# An antibody Fv against Sphingomonas TorD

This site on the cytoplasmic chaperone TorD from Sphingomonas poses a problem of mixed chemistry. Glutamates and arginines lie close together on its helices, while the adjoining loops expose backbone groups and small hydrophobic patches. A binder has to accommodate both signs of charge while covering the nonpolar surface between them.

Target sequence: MEQLSPTDALREAISRVGSQSAMGRLVGVTQAAVWGWLKLNKPLPAEHVLLVERETGIPKEVLRPDIYPDDSATPRASLEPAR

Starting Fv: VH: EVQLVESGGGLVQPGGSLRLSCAASGFTYRGDSMHWVRQAPGKGLEWVASIIPYTGRTSYADSVKGRFTISADTSKNTAYLQMNSLRAEDTAVYYCARTYFDYSRINSDFELAYWGQGTLVTVSS VL: DIQMTQSPSSLSASVGDRVTITCRASQSIDDDRLAWYQQKPGKAPKLLIYSASTLQSGVPSRFSGSRSGTDFTLTISSLQPEDFATYYCQQAGTFLIFTFGQGTKVELK

Here is the predicted structure of the unmutated complex.
């Protein structure tokens, strides 16, 4: 199954932080800048990725797969039968 | 199959301390969260605390803030609840629970899909 | 923050009855972040419905959930003997903060 698009991952991150304004405060930009990312279907800017991962739990590999290749994260147990 | 096993419950006097463990088996994703939910005898469910083990982000119910500490050891796939300054009203079965995380969809990681069988904590003289 | 008022606190019903349980949120819950659980005595809760209306895998189709504004409804279309239990709603409108309703005990009439 495909991962969320980076733009959808940004929308989920904003939801977890609480609002576009709250995201702006977290990463040190205006709410208008955050809205601009969403309007233009942009992913989270690279300089904010590690902080947002820490605050939201959304992996950096989902927020910016173009920068952070997916590691060897194990699928949920329902995908791997017991041996 | 994901399994959650709580341990560490028992009888403790008011003002005492107890540490609960929740050992998880099966696979997890980095963003998954672990939770403690308690149920006093004959009462409903009450959320207590949450943690994202990978990042260490925590949250607490107001009723336990300052007295309880949730933590996790990702190398052991285990979460803990340190309970200090225990009161009679903390008497409950304590369940650990975990969300099912699916990064392929919006609006994931809020339903408690996996539950342990619970461990009883009795705070009594 | 978001309080859930669950009603009724208990009800008596017969096998085959249609059962409806309601949770009302004190404020709007974004993205349908509400789940329903079933709990039988001595057992852990079991997830029935997530995202307000989506059935968890393995849950019989007689269970359904719906939303109208701040009112969320769990319906059992034809009550079965195994459905006598206590039901809880749970909201997660604020990330990592959870609130359960008070519970609804469904008893055999």

All structures and binding effects here are computed, and none has been checked by experiment. Binder residues are labelled VH or VL and numbered sequentially along each chain, rather than by an antibody scheme. Each trial mutates the template, meaning the best design so far.

## CDR-H3, positions 105 to 110

Trial 1 makes VH F110H, replacing a phenylalanine that has no steady contact with the target. Grafting it onto the template is predicted to improve the Fv's grip. The histidine makes no steady contact either, and the only addition is an unfavorable-looking approach of VH D109 to target E12. The contacts do not explain the gain, but F110H joins the template.

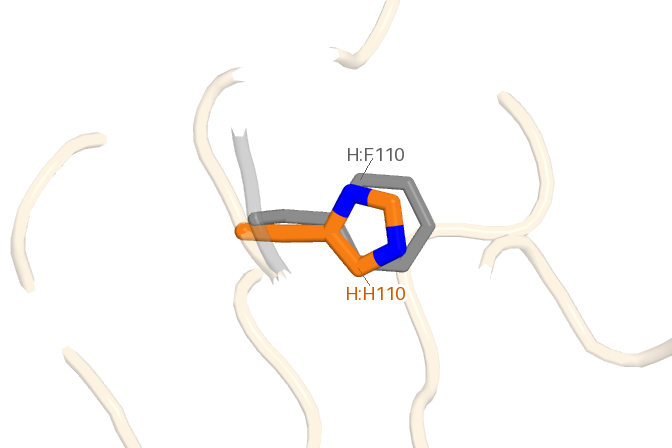
VH F110H, with no target residue near enough to draw; close-ups show old side chains in gray, new ones in orange and target residues in blue. Here and below, any dashes link polar atoms that lie close in one sampled model; a bond that most other predictions lack is treated as absent in the text.

Trial 2 makes VH R105P, where the arginine only grazes target L4. If the binder takes on this proline, its engagement will likely be impaired. The variant finds no reliable pose, so there are no new contacts to interpret. Proline restricts the backbone, which the loop in this template may tolerate poorly. The arginine stays.

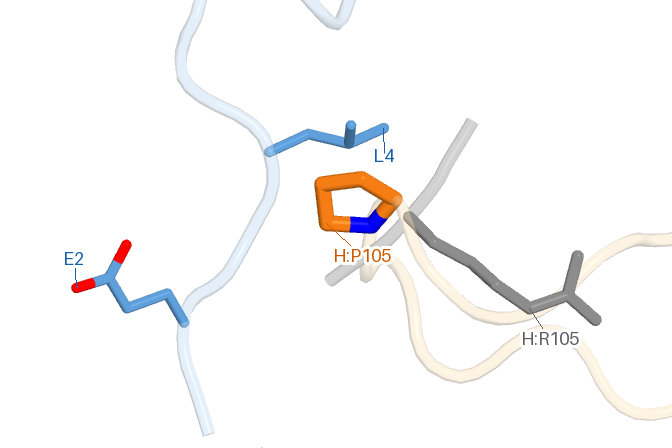
VH R105P beside target E2 and L4.

Trial 3 makes VH D109G. The aspartate lies against target R16 but also near the like charge of target E12. The mutation improves predicted binding. Glycine hardly reaches R16, but the pose shifts and its neighbors engage: the VH S108 backbone hydrogen-bonds to R16, while VH H110 hydrogen-bonds to E12 and rests against R16. Removing the carboxylate probably relieves repulsion, and glycine's flexibility may let the loop settle against this helix. D109G is carried forward.

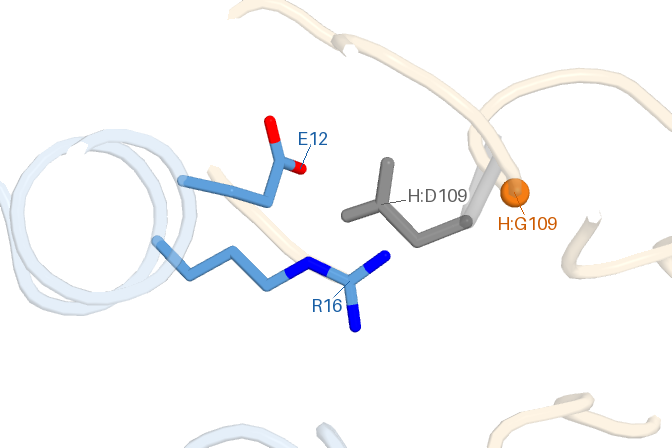
VH D109G with target E12 and R16.

## CDR-H2 and the surface around target G57

Trial 4 makes VH I52N, at an isoleucine that covers target G57. In terms of binding, this presumably makes the Fv far inferior to the template. Asparagine keeps only faint contact with G57, the pose moves, and VH T55 loses its hydrogen bond to the target R54 backbone. Glycine leaves a flat patch of exposed backbone, which a branched hydrocarbon probably covers better than a polar amide does. I52 is retained.

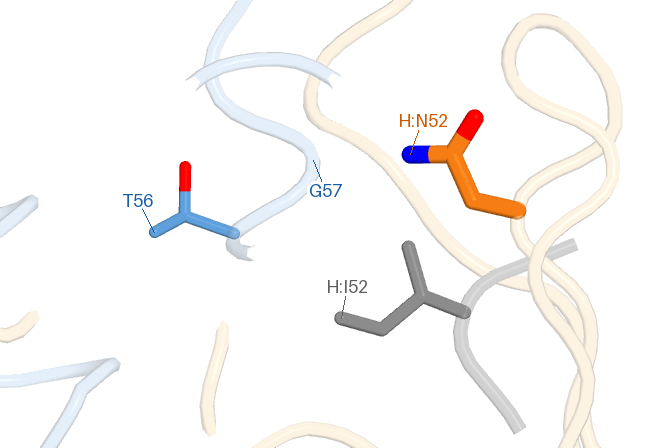
VH I52N with target T56 and G57.

Trial 5 makes VH T55D. The threonine leans on target R54 and hydrogen-bonds to its backbone. The mutation is a large predicted loss for binding, and no dependable pose emerges. Aspartate cannot donate a hydrogen bond as the hydroxyl can, and it would bring negative charge near target E53 and E55. Either could outweigh any attraction to R54, and T55 stays.

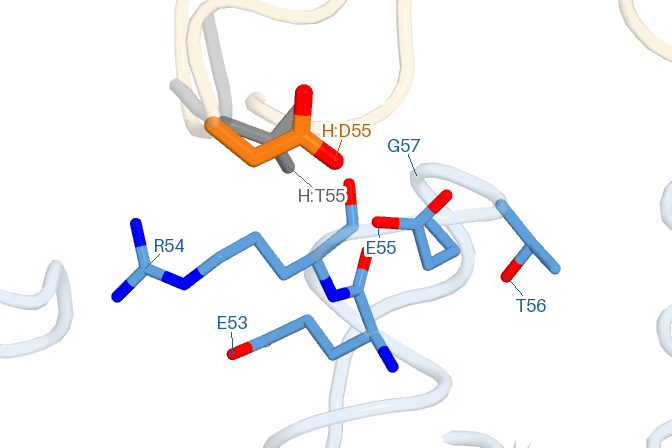
VH T55D, with the variant laid onto the earlier pose, beside target residues E53 to G57.

## CDR-H3 and neighboring CDR-H1

Trial 6 makes VH H110N. The histidine now hydrogen-bonds to target E12 and stacks against target R16. Grafting asparagine onto the template is expected to loosen its grip. N110 holds no steady contact, and in the shifted pose VH F27 meets target P81 and VH Y100 meets target R83. Histidine seems to combine polarity with a flat ring in a way the smaller amide cannot match, so it is kept.

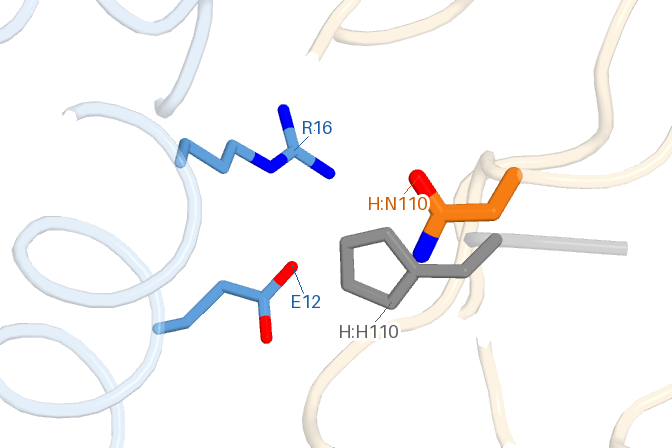
VH H110N with target E12 and R16.

Trial 7 makes VH R105P on the current template, where the arginine still just brushes target L4. With this mutation, engagement will likely be enhanced. The pose shifts, proline sits against L4, and VH R30 reaches target P75. VH I106 leaves target D8, and the VH N107 backbone gives up a hydrogen bond to target E12.

The only sequence difference from trial 2 is VH G109. Plausibly, that glycine lets the loop accommodate a rigid proline, whose nonpolar ring suits leucine. A mutation's effect can therefore reverse when a nearby residue changes. R105P enters the template.

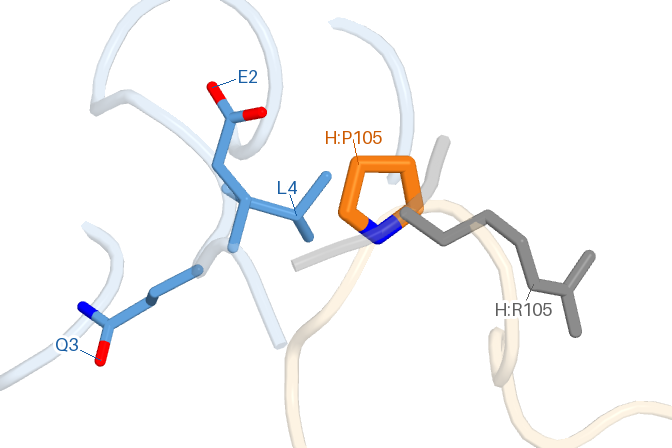
VH R105P with target E2, Q3 and L4.

Trial 8 makes VH Y103S. The tyrosine lies on target P59 and V62, and its backbone hydrogen-bonds to that of target L4. The mutation greatly weakens modelled binding. Serine has no steady contact, and as the pose moves, VH R30 leaves target P75, VH S104 leaves target M1 and VH H110 leaves target R16. Serine could in principle make the same backbone bond, so the ring probably holds the loop where that bond can form. Y103 remains.

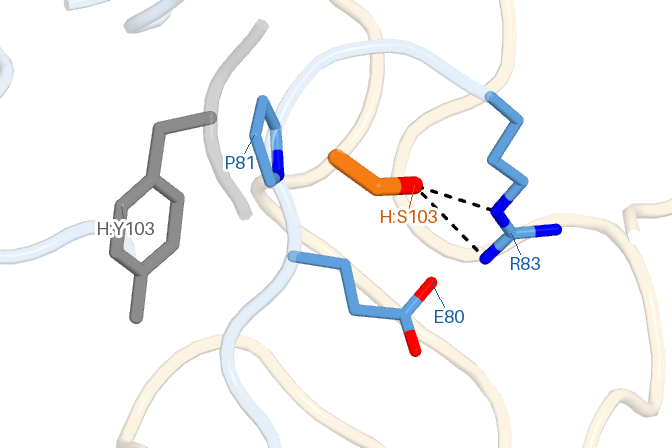
VH Y103S, with the old binder laid onto the new pose, near target E80, P81 and R83.

Trial 9 combines VH G31S and VH P105R. The glycine skims target G57, and the proline rests on target L4. For binding, the pair presumably leaves the Fv well below the template. S31 hydrogen-bonds to the G57 backbone, while R105 lies near the like charge of target R83. Among other rearrangements, VH I106 regains target D8 and VH F101 loses target I58. Trial 7 suggests that giving up proline contributes, but serine's own effect is not isolated. Neither mutation is kept.

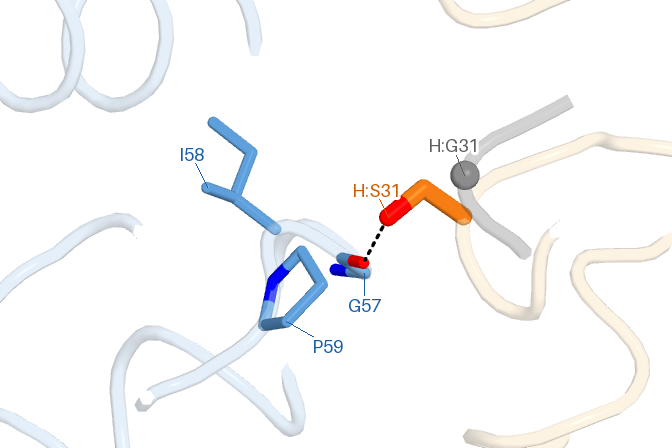
VH G31S with target G57, I58 and P59.

Trial 10 makes VH F101Q, replacing a ring that nestles among target L4, R16 and I58. This is computed to be a major loss for binding. Glutamine manages only slight contact with R16, and the VH S108 backbone loses its bond to that arginine. New hydrogen bonds, from VH Y54 to target E53 and from VH Y103 to R16, apparently cannot replace the buried nonpolar surface. F101 stays.

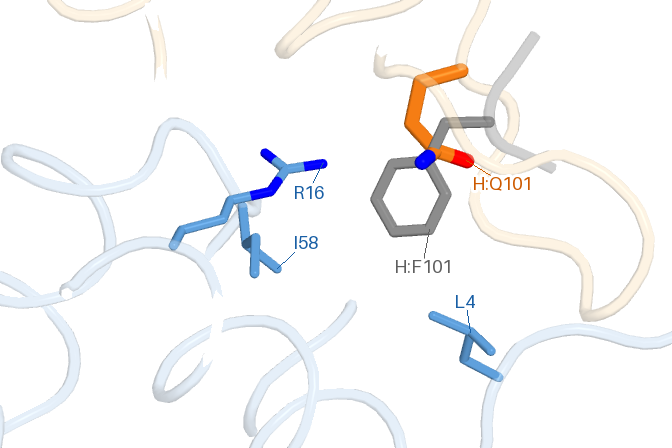
VH F101Q with target L4, R16 and I58.

Trial 11 makes VH D102Y, at an aspartate in marginal contact with target M1. Grafting it onto the template is predicted to loosen the grip sharply. The tyrosine only brushes target E2, Q3, L4 and L79. The pose shifts, bringing VH Y100 onto target E80 and VH Y103 onto L79, while Y103 loses target P59 and its backbone bond with L4. The added bulk seems to displace its neighbor without finding a good seat itself. D102 is retained.

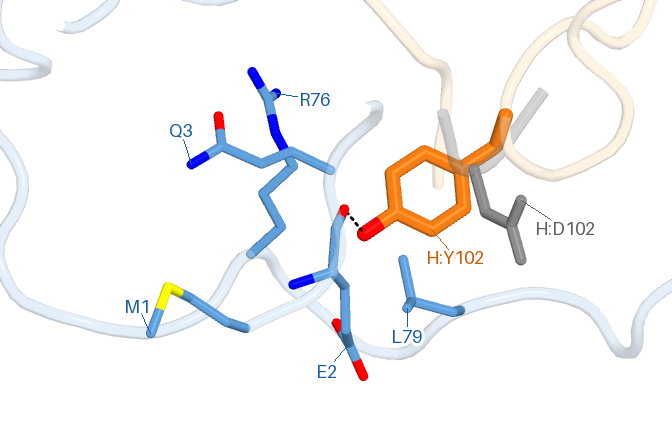
VH D102Y with target M1, E2, Q3, R76 and L79.

## The VL loops and CDR-H3

Trial 12 combines VL D30S in CDR-L1 with VL I97L in CDR-L3. Neither original residue contacts the target steadily. If the binder takes on both, its engagement will likely be enhanced. The replacements make no steady contact either, while VL D32 moves near the like charge of target E12 and VH R30 leaves target P75. These changes do not account for the gain, and neither mutation can be credited alone. Both pass into the template.

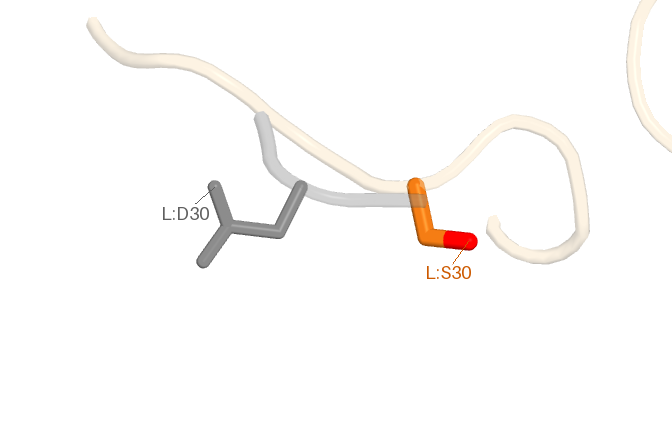
VL D30S, with the old binder laid onto the new pose and no target residue near enough to draw.

Trial 13 makes VH S104T, where serine lightly touches target E2, Q3 and L4. The mutation weakens predicted binding. Threonine presses against E2, with no other contact gained or lost. That offers no clear explanation, although a branched side chain might strain the turn between VH Y103 and P105. Serine stays.

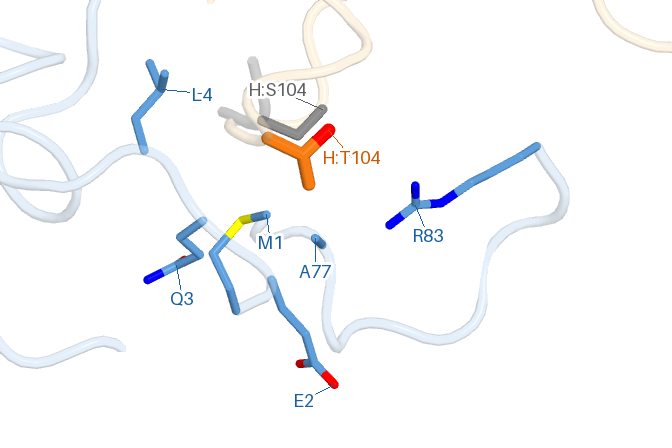
VH S104T beside target M1, E2, Q3 and L4.

Trial 14 makes VH E111K, reversing the charge of a residue with no steady target contact. In binding terms, the variant is presumably much inferior to the template. Lysine finds no steady partner, and the pose shifts. VH F27 gains target P75, but VH S108 and H110 lose target R16, and H110 also loses target E12. The glutamate may support the loop's shape or charge balance indirectly, and it is kept.

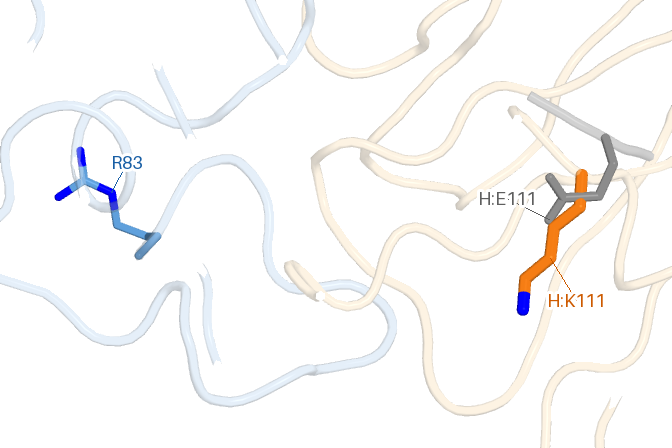
VH E111K with target R83.

Trial 15 makes VH Y103K, again at the tyrosine that covers target P59 and V62 and pairs with the L4 backbone. This is a heavy predicted loss for binding. Lysine merely grazes target M1, L4 and V62. In the altered pose VH Y29 meets P59, but VH T55 loses its bond to target R54 and VH H110 leaves target R16. Together with the serine result, this suggests that the patch needs a broad ring, which length alone cannot replace. Y103 stays.

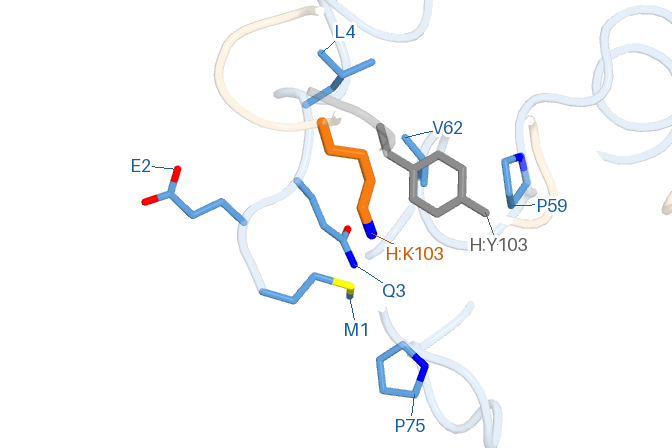
VH Y103K with target M1, L4, P59 and V62 among the residues drawn.

Trial 16 combines VH S104T and VH E111K. The serine lightly touches target E2 to L4, and the glutamate has no steady contact. Grafting both onto the template is expected to loosen its grip severely. T104 lies against target M1 and E2, while K111 remains unengaged. The pose shifts and VH Y54 hydrogen-bonds to target E53, but VH H110 again loses target E12 and R16. This resembles E111K alone, so the lysine probably drives much of the loss. Neither is adopted.

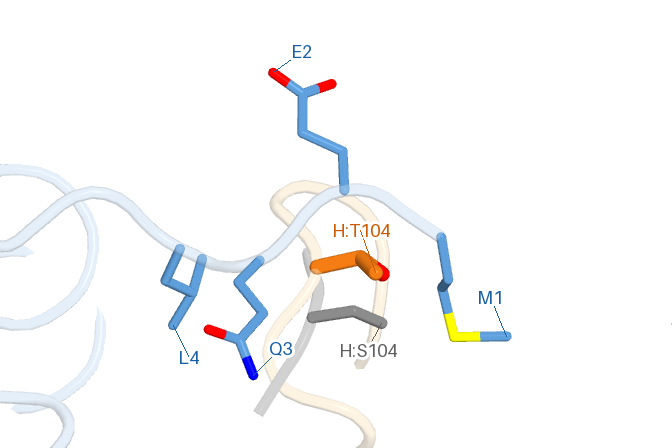
VH S104T, from the double mutant, with target M1, E2, Q3 and L4.

Trial 17 makes VH N107E, at an asparagine with no steady target contact. With this mutation, engagement will likely be badly impaired. Glutamate also lacks a steady partner, the pose moves, and VH H110 loses its hydrogen bond to target E12. VL D32 moves away from E12, but that apparent relief does not compensate. The new charge may disturb the loop near this acidic residue, though no direct contact shows it. N107 remains.

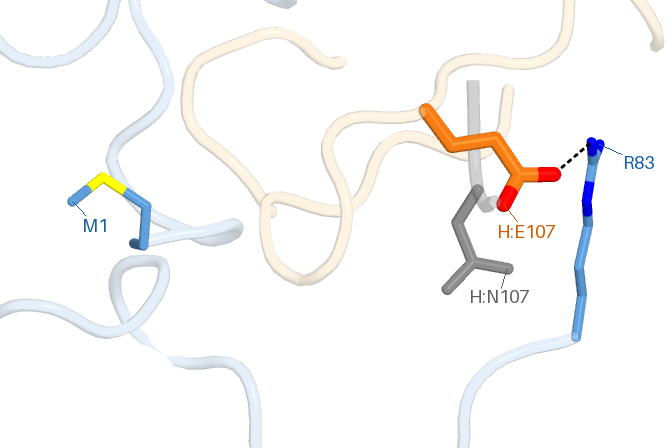
VH N107E with target M1 and R83.

## The resulting interface

The best design is the template from trial 12, carrying VH R105P, D109G and F110H with VL D30S and I97L. It is predicted to bind far better than the starting Fv, and its interface is modelled with confidence.

Final Fv: VH: EVQLVESGGGLVQPGGSLRLSCAASGFTYRGDSMHWVRQAPGKGLEWVASIIPYTGRTSYADSVKGRFTISADTSKNTAYLQMNSLRAEDTAVYYCARTYFDYSPINSGHELAYWGQGTLVTVSS VL: DIQMTQSPSSLSASVGDRVTITCRASQSISDDRLAWYQQKPGKAPKLLIYSASTLQSGVPSRFSGSRSGTDFTLTISSLQPEDFATYYCQQAGTFLLFTFGQGTKVELK

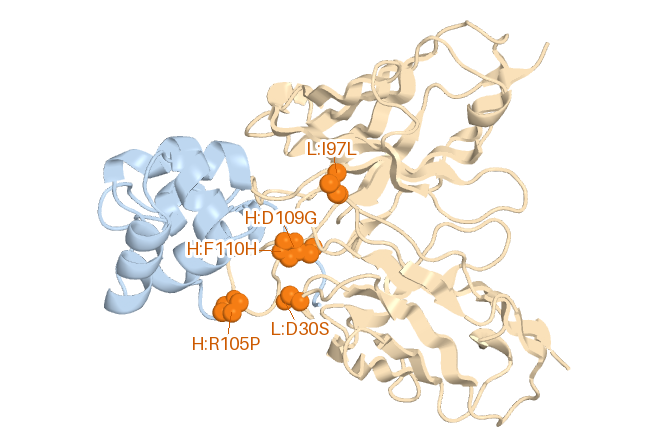
The final complex, with the target in pale blue, the binder in pale orange and side chains that differ from the start as orange spheres.

The predictions favor aromatic rings at the heart of CDR-H3: VH F101 among target L4, R16 and I58, and VH Y103 over target P59 and V62 with its backbone bonded to L4. Proline at VH 105 adds nonpolar contact with L4, but is favored only once VH 109 is glycine. That glycine also appears to help VH S108 and H110 engage target R16 and E12.

In CDR-H2, the models favor a hydrophobic side chain at VH 52 over target G57, and a neutral hydrogen-bond donor at VH 55 for the target R54 backbone. Salt bridges join VH R30 to target E53 and E61, and VH R57 to target E55. VL R33 hydrogen-bonds to target S15, and VL F95 lies against target R16 and T56. No trial tests those arginines or VL F95.

The predictions argue against polar replacements for VH I52, F101 and Y103, against acids at VH 55, 107 and 109, and against extra bulk at VH 102 or 104. They also disfavor reversing the charge of VH E111, which seems to help position the loop without steadily touching the target itself.